# Side-chain swaps in a minibinder against YqeC

The target, from the bacterial 6-phosphogluconate dehydrogenase YqeC: MQLGMIGLGRMGANMVRRLIKQGHRSVVFDSSSKAVEELVREKAEGSTSLEDLVAKLEKPRAVWLMVPAAEQKDRSVAAHAG

The starting binder, 73 residues long: SPPVYIEGVPVDAAAVVLDDENRRVEVYGYDREGREVLRRVYEDLTAAQYGKVEKRALEELEAAVEAFIEELQ

In silico complex, binder last:
């Protein structure tokens, strides 16, 4: 499975880490280049924009957006990927 | 934080699935408690319709990302 992740706060980054640990690929973007670089060091594929992220995804393309405020309340938001 | 909107619905997380091979687009939105507050499935599309729906979905995501980045505006 390959997933695009926009928003690399605690929940988004943890989702990406779980996917990578399971042998899946993920293309990531965040406004913080440090957040992107951290996950690239952990074998995620980095991107510089939504357009760049979408261009790097294999089809069918699945893109998640995680808003920072959601991270304050609930760890289960990512469970609704299907 | 200012709300992020997808198809006019305020969301705390969203997912978009773009499947051009099957001419299908899926759009999901979730609130801060993880509850699904938006589900929109576009299927049985012609090729022209798929292109239009795909473009609109990407424009909505881009607007949401820009609003998110500008969150104190």
């Amino acid at each position: 499975m390959q997933l695009g992740m926009i928003g690399l706060g605690r929940m988004g980054a943890n989702m990406v880490r779980r996917l990578i640990k399971q042998g899946h690929r993920s293309v990531v973007f965040d406004s913080s280049s440090k957040a992107v670089e951290e996950l690239v060091r952990e074998k995620a594929e980095g991107s510089t924009s939504l357009e760049d992220l979408v261009a790097k995804l294999e089809k069918p393309r699945a893109v998640w957006l995680m808003v920072p405020a959601a991270e304050q309340k609930d760890r289960s938001v990512a469970a609704h990927a299907g | 934080s200012p709300p992020v909107y997808i198809e006019g619905v305020p969301v705390d997380a969203a997912a978009v699935v773009l499947d051009d091979e099957n001419r299908r687009v899926e759009v999901y939105g979730y609130d801060r408690e993880g509850r699904e507050v938006l589900r929109r499935v576009y299927e049985d599309l012609t090729a022209a319709q798929y292109g239009k729906v795909e473009k609109r979905a990407l424009e909505e995501l881009e607007a949401a990302v820009e609003a998110f980045i500008e969150e104190l505006q």

The site centers on a target strand running from Arg61 to Met66. The binder's first strand pairs with it through backbone hydrogen bonds, joining binder Leu18, Val16, Ala14 and Asp12 to target Arg61, Val63, Leu65 and Val67, respectively. The binder's helix lies alongside, touching target Ile6, Ser31, Leu50, Val63, Val67 and Pro68.

All structures here are predicted, and each effect reflects a model's assessment of the interface rather than a measurement. Every mutant carries one swap in the binder and is compared with the template, meaning the best design up to that point.

## D20S

Binder Asp20, in the loop after the first strand, rests against target Lys59 and forms a salt bridge with it. With serine here, the mutant ranks lower and is set aside. The model cannot place it on the target with confidence. Serine is both shorter and uncharged, so this swap alone cannot tell us whether charge, shape or loop conformation is responsible.

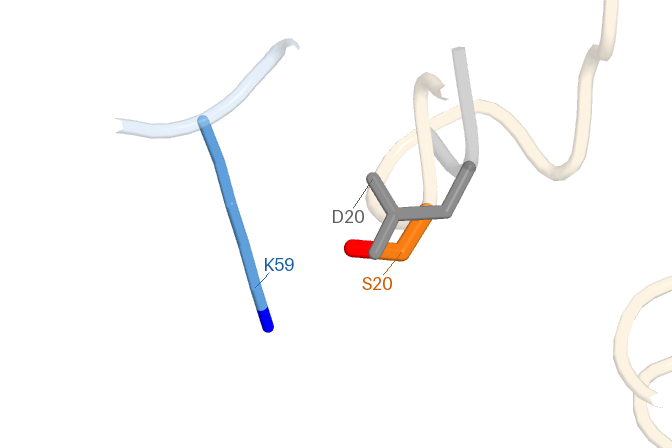
The D20S swap near target Lys59, with the old side chain in gray, the new one in orange and the target in blue. Here and below, any dashes link polar atoms that lie close in one sampled model; the text goes by what most predictions agree on, which may be fewer bonds.

## A13F

Ala13, on the binder's first strand, touches target Met66. Phenylalanine in its place is predicted to be harmful, and alanine stays. No reliable bound arrangement emerges, leaving the cause uncertain, though a ring may need more room than the paired strands allow beside Met66.

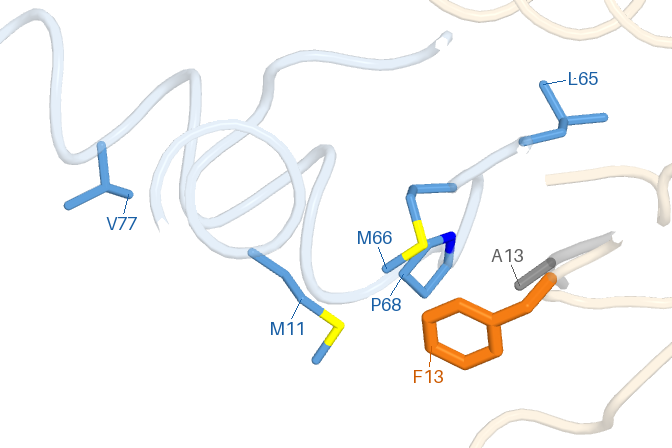
A13F with target Met11, Leu65, Met66, Pro68 and Val77.

## E54Y

Glu54, in the binder's helix, only grazes target Arg61. The tyrosine mutant ranks far lower, so the template is unchanged. Its position on the target is uncertain, and so faint an original contact hardly explains the drop. Perhaps negative charge near the arginine matters, or the ring is hard to accommodate.

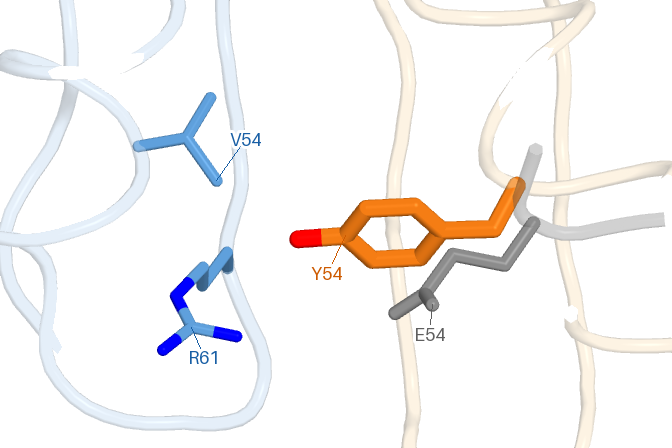
E54Y with target Val54 and Arg61.

## E62K

Further along the helix, binder Glu62 lies against target Leu50. Reversing its charge with lysine is predicted to stabilize the complex, and this mutant becomes the template. Lys62 keeps the Leu50 contact and adds a salt bridge to target Glu51. Its hydrocarbon stem probably suits the leucine, while its tip replaces a likely repulsion between glutamates with an attraction.

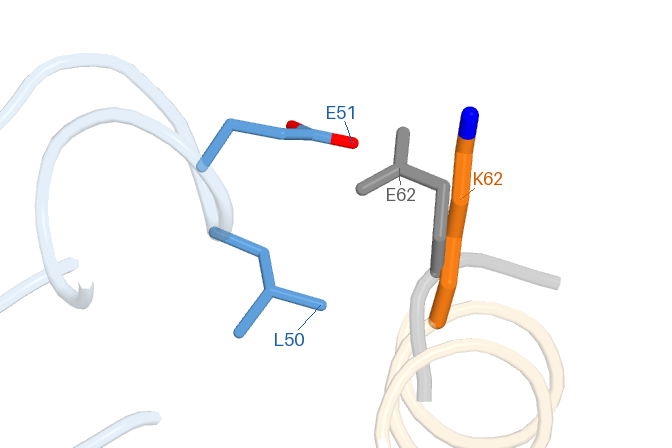
E62K with target Leu50 and Glu51.

## I69V

Ile69, late in the binder's helix, contacts Ser31 in a target loop. Trimming it to valine is predicted to be helpful, and the swap is carried forward alongside E62K. Val69 merely brushes the serine. No new contact explains the gain, although a smaller hydrophobic group might sit more easily beside this polar residue.

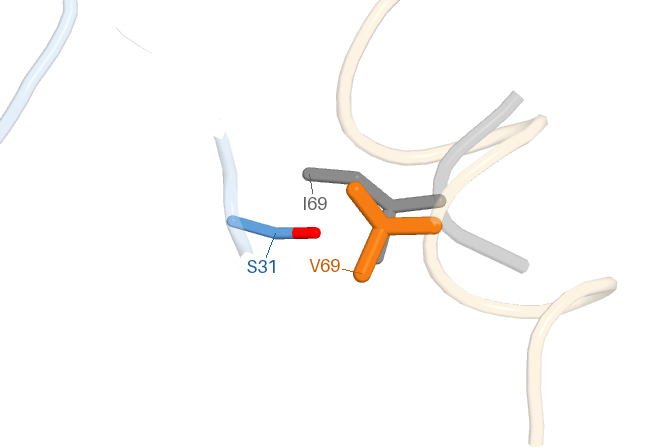
I69V with target Ser31.

## A15V

Ala15, midway along the binder's first strand, touches target Trp64. The valine mutant ranks lower and is dropped. Val15 still meets the tryptophan but finds no further partner. Valine ordinarily suits a strand, so the trouble may be local: its branch adds bulk close to the backbone without reaching any farther across the target.

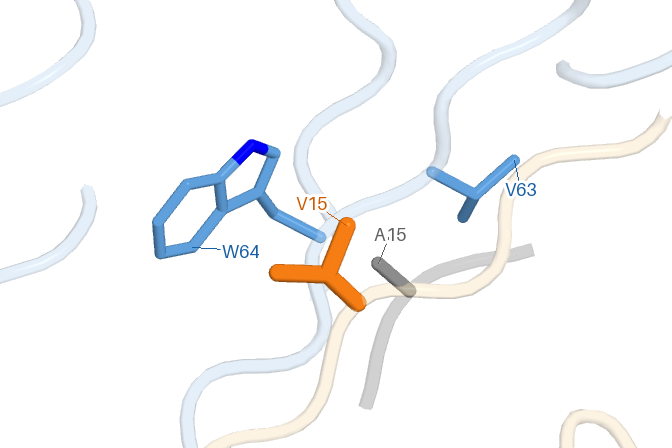
A15V with target Val63 and Trp64.

## L61Y

In the current template, binder Leu61 projects from the helix into a hydrophobic patch of target Leu50, Val63 and Leu65. Tyrosine is predicted to destabilize the complex severely, and leucine is retained. Tyr61 still touches Val63 and Leu65 and even hydrogen-bonds to the Val63 backbone, but it loses Leu50. The new bond apparently cannot compensate for fitting a rigid, polar-tipped ring into an aliphatic patch.

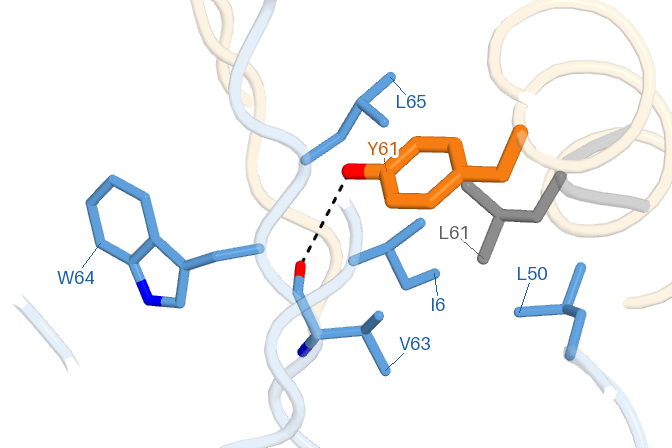
L61Y with target Ile6, Leu50, Val63, Trp64 and Leu65.

## D12N

Binder Asp12 holds one end of the strand pairing through a backbone hydrogen bond to target Val67. Asparagine is predicted to be harmless, but with no clear gain the template keeps aspartate. The bond persists, as one would expect of a main-chain interaction, and the charge seems to matter little.

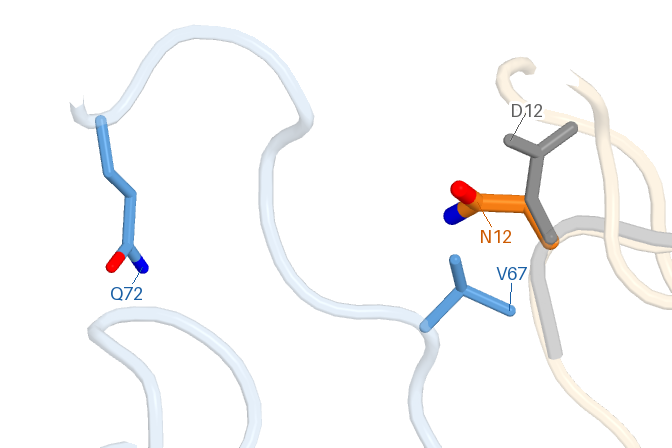
D12N with target Val67 and Gln72.

## A14L

Binder Ala14 pairs with the backbone of target Leu65. Enlarging it to leucine gives a mutant that ranks much lower and is discarded. The hydrogen bond survives, and contacts appear between binder Ala13 and target Trp64 and between binder Val65 and target Leu65. These may reflect the interface shifting to make room for the leucine rather than achieving a better fit.

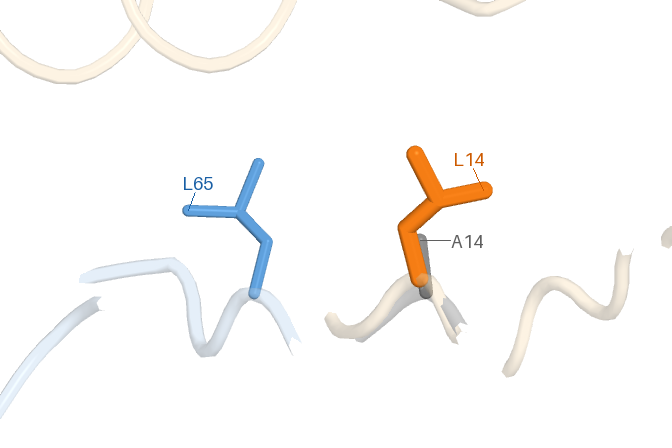
A14L with target Leu65.

## A14S

The same binder alanine, backbone-bonded to target Leu65, now becomes serine. This mutant ranks about level with the template, which keeps Ala14. The hydrogen bond is again intact. Taken with the leucine result, this suggests that staying small matters more here than being hydrophobic.

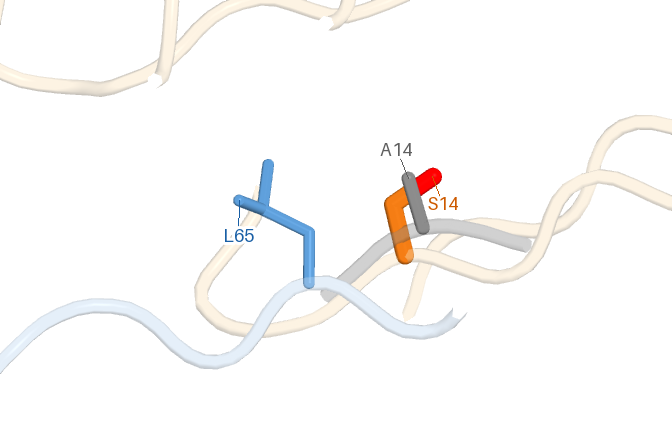
A14S with target Leu65.

## L18V

At the other end of the pairing, binder Leu18 makes a backbone hydrogen bond with target Arg61. Valine is predicted to be very harmful and is not adopted. The model finds no convincing placement for the mutant. A backbone bond should be available to either residue, so the contacts leave this unexplained; leucine's shape may help support the end of the strand.

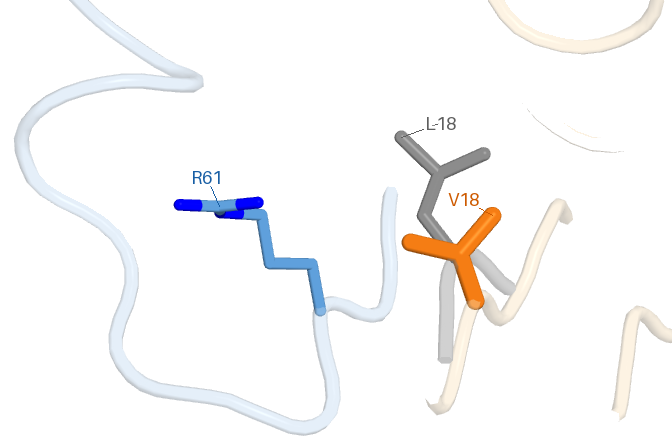
L18V with target Arg61.

## L18Y

Binder Leu18, with its main-chain bond to target Arg61, is next replaced by tyrosine. The mutant falls far below the template in rank, and leucine stays. Once again the bound arrangement is unresolved. With both a smaller and a larger side chain faring badly, the position seems to call for a particular shape.

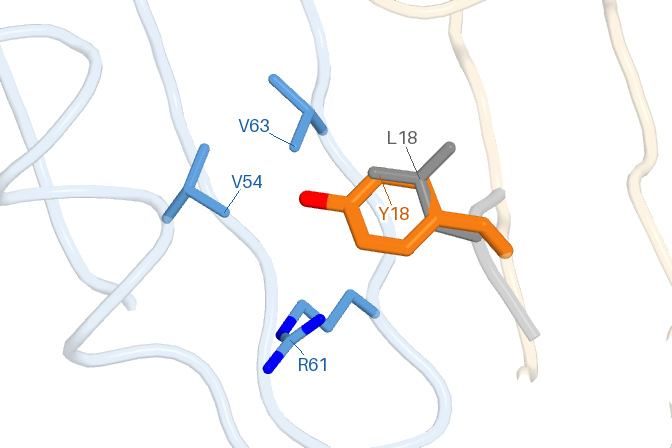
L18Y with target Val54, Arg61 and Val63.

## A15F

Binder Ala15, whose partner is target Trp64, is swapped for phenylalanine. The mutant ranks higher and becomes the new template. Phe15 keeps Trp64 and also reaches target Leu3, Ala62 and Val63. Binder Ala14 and Ala64 both gain contact with target Leu65, while binder Leu61 loses target Val63. Unlike valine, phenylalanine carries its bulk away from the backbone, which probably lets it cover hydrophobic surface beyond the reach of shorter residues.

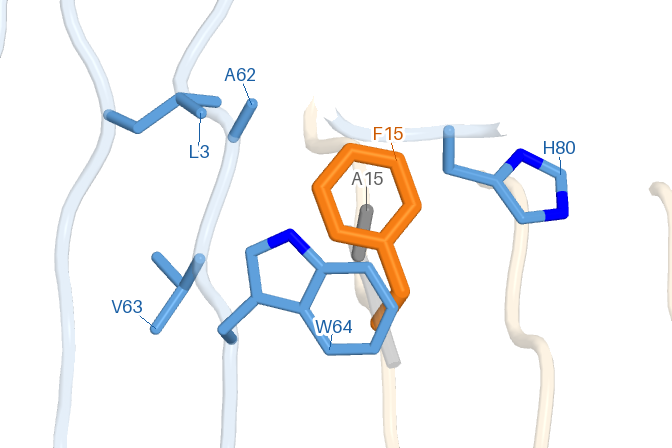
A15F with target Leu3, Ala62, Val63, Trp64 and His80.

## L18D

On this template, binder Leu18 still pairs with the backbone of target Arg61. Aspartate is predicted to destabilize the complex, so it is left behind. Asp18 keeps the backbone bond, and both it and binder Glu54 form salt bridges to Arg61. Binder Ala13 picks up target Trp64, and binder Leu58 meets target Val54. However, binder Ala14 and Ala64 lose target Leu65, and binder Phe68 loses target Val67. The charge pairs seem to come at the expense of hydrophobic packing farther along the interface.

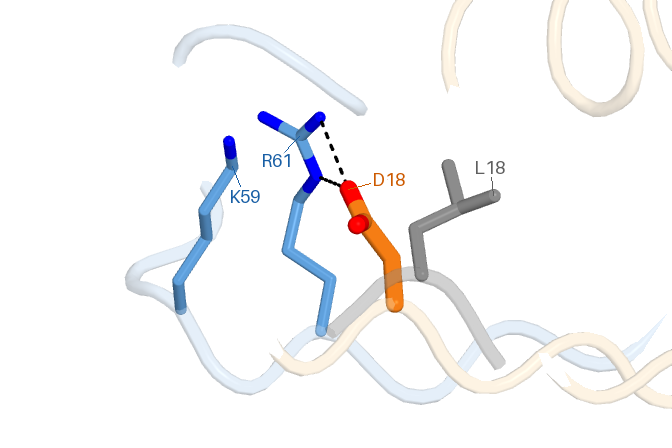
L18D with target Lys59 and Arg61.

## L72V

Leu72, near the end of the binder's helix, has only a glancing contact with target Ser31. Shortening it to valine is predicted to be harmless, with no advantage that would change the template. Val72 has no consistent partner on the target, while binder Phe68 gains a contact with target Met66. This position is probably peripheral.

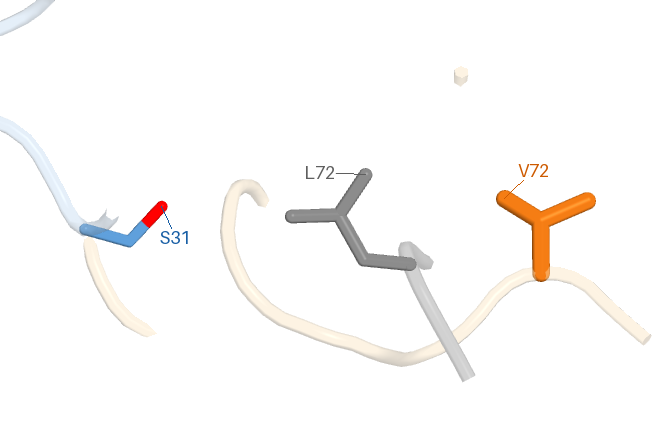
L72V with target Ser31.

## A14Y

Binder Ala14 now both hydrogen-bonds to target Leu65 and nestles against it. With tyrosine, the mutant ranks lower and is not kept. Tyr14 preserves both interactions, but binder Ala64 loses target Leu65. Meanwhile binder Ala13 meets target Trp64, binder Leu61 regains target Val63, and binder Glu54 forms a salt bridge with target Arg61. As with leucine at this position, extra bulk appears to force an unprofitable rearrangement.

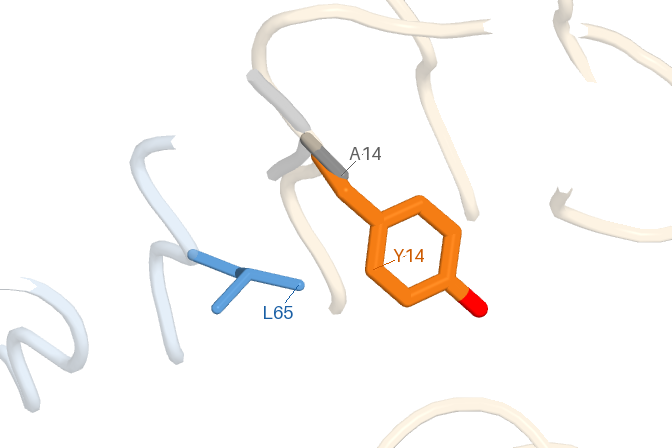
A14Y with target Leu65.

## D20N

Binder Asp20, still touching and salt-bridged to target Lys59, is exchanged for asparagine. The rank is essentially unchanged, and the template keeps aspartate. Asn20 makes no lasting contact with the target, so the salt bridge looks dispensable, at least in this template. The earlier serine result may instead reflect a loop that prefers the shape shared by aspartate and asparagine, though that mutant was built on the starting design.

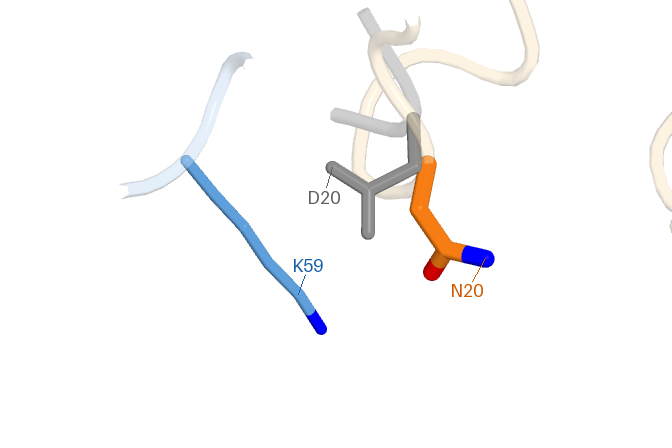
D20N with target Lys59.

## K62F

Binder Lys62 lies against target Leu50 and Glu51, forming a salt bridge with the latter. Phenylalanine is predicted to be strongly harmful, and lysine stays. The ring touches both residues but cannot make the salt bridge, and binder Leu61 loses target Leu50. New interactions of binder Glu54 with target Arg61 and binder Leu58 with target Val54 do not rescue it. Together with the original glutamate, this points to a preference for a flexible, positive side chain.

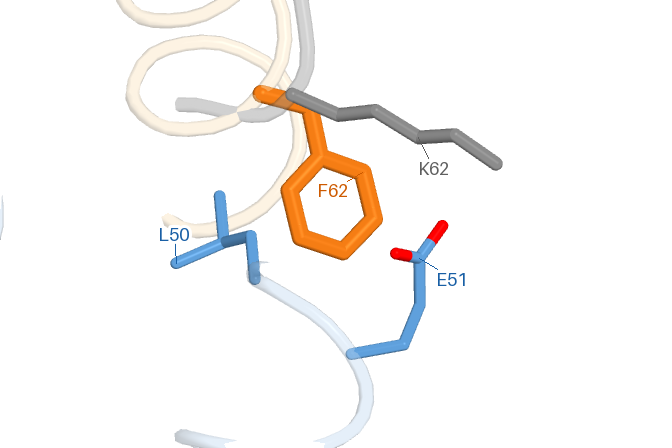
K62F with target Leu50 and Glu51.

## The resulting design

The best design overall combines E62K, I69V and A15F: SPPVYIEGVPVDAAFVVLDDENRRVEVYGYDREGREVLRRVYEDLTAAQYGKVEKRALEELKAAVEAFVEELQ

It ranks far higher than the starting binder, and its interface is predicted with confidence.

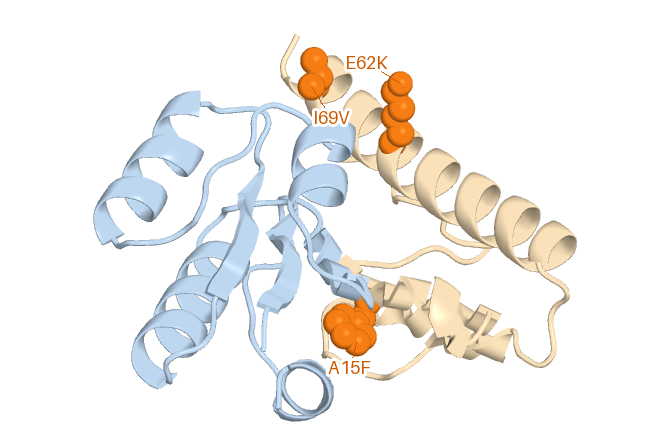
The whole final complex, with the target in pale blue, the binder in pale orange and the side chains that differ from the start as orange spheres.

## What this target wants from a binder

The predictions favor a strand that pairs with the target backbone from Arg61 to Val67, using binder positions 12, 14, 16 and 18. Along it, they favor alanine over phenylalanine at 13, a small residue such as alanine or serine at 14, and phenylalanine at 15 to cover target Leu3, Ala62, Val63 and Trp64. Leucine outranks every alternative tried at 18, although the contacts do not show why.

On the binder's helix, they favor leucine at 61 against target Leu50 and Leu65, lysine at 62 to pair with target Glu51, and valine over isoleucine at 69. Binder Val4, Val16, Asp19, Tyr30, Ala64 and Phe68 also contribute contacts, but were never varied. There is more freedom at the edges, where asparagine at 12 or 20 and valine at 72 are each predicted to be harmless.

In the binder, the predictions argue against bulk at 13 and 14, valine at 15, serine at 20, and the aromatic rings tried at 18, 54, 61 and 62. They also counsel against judging a swap by an added hydrogen bond or salt bridge alone, since several lower-ranking mutants gain one while giving up hydrophobic contacts.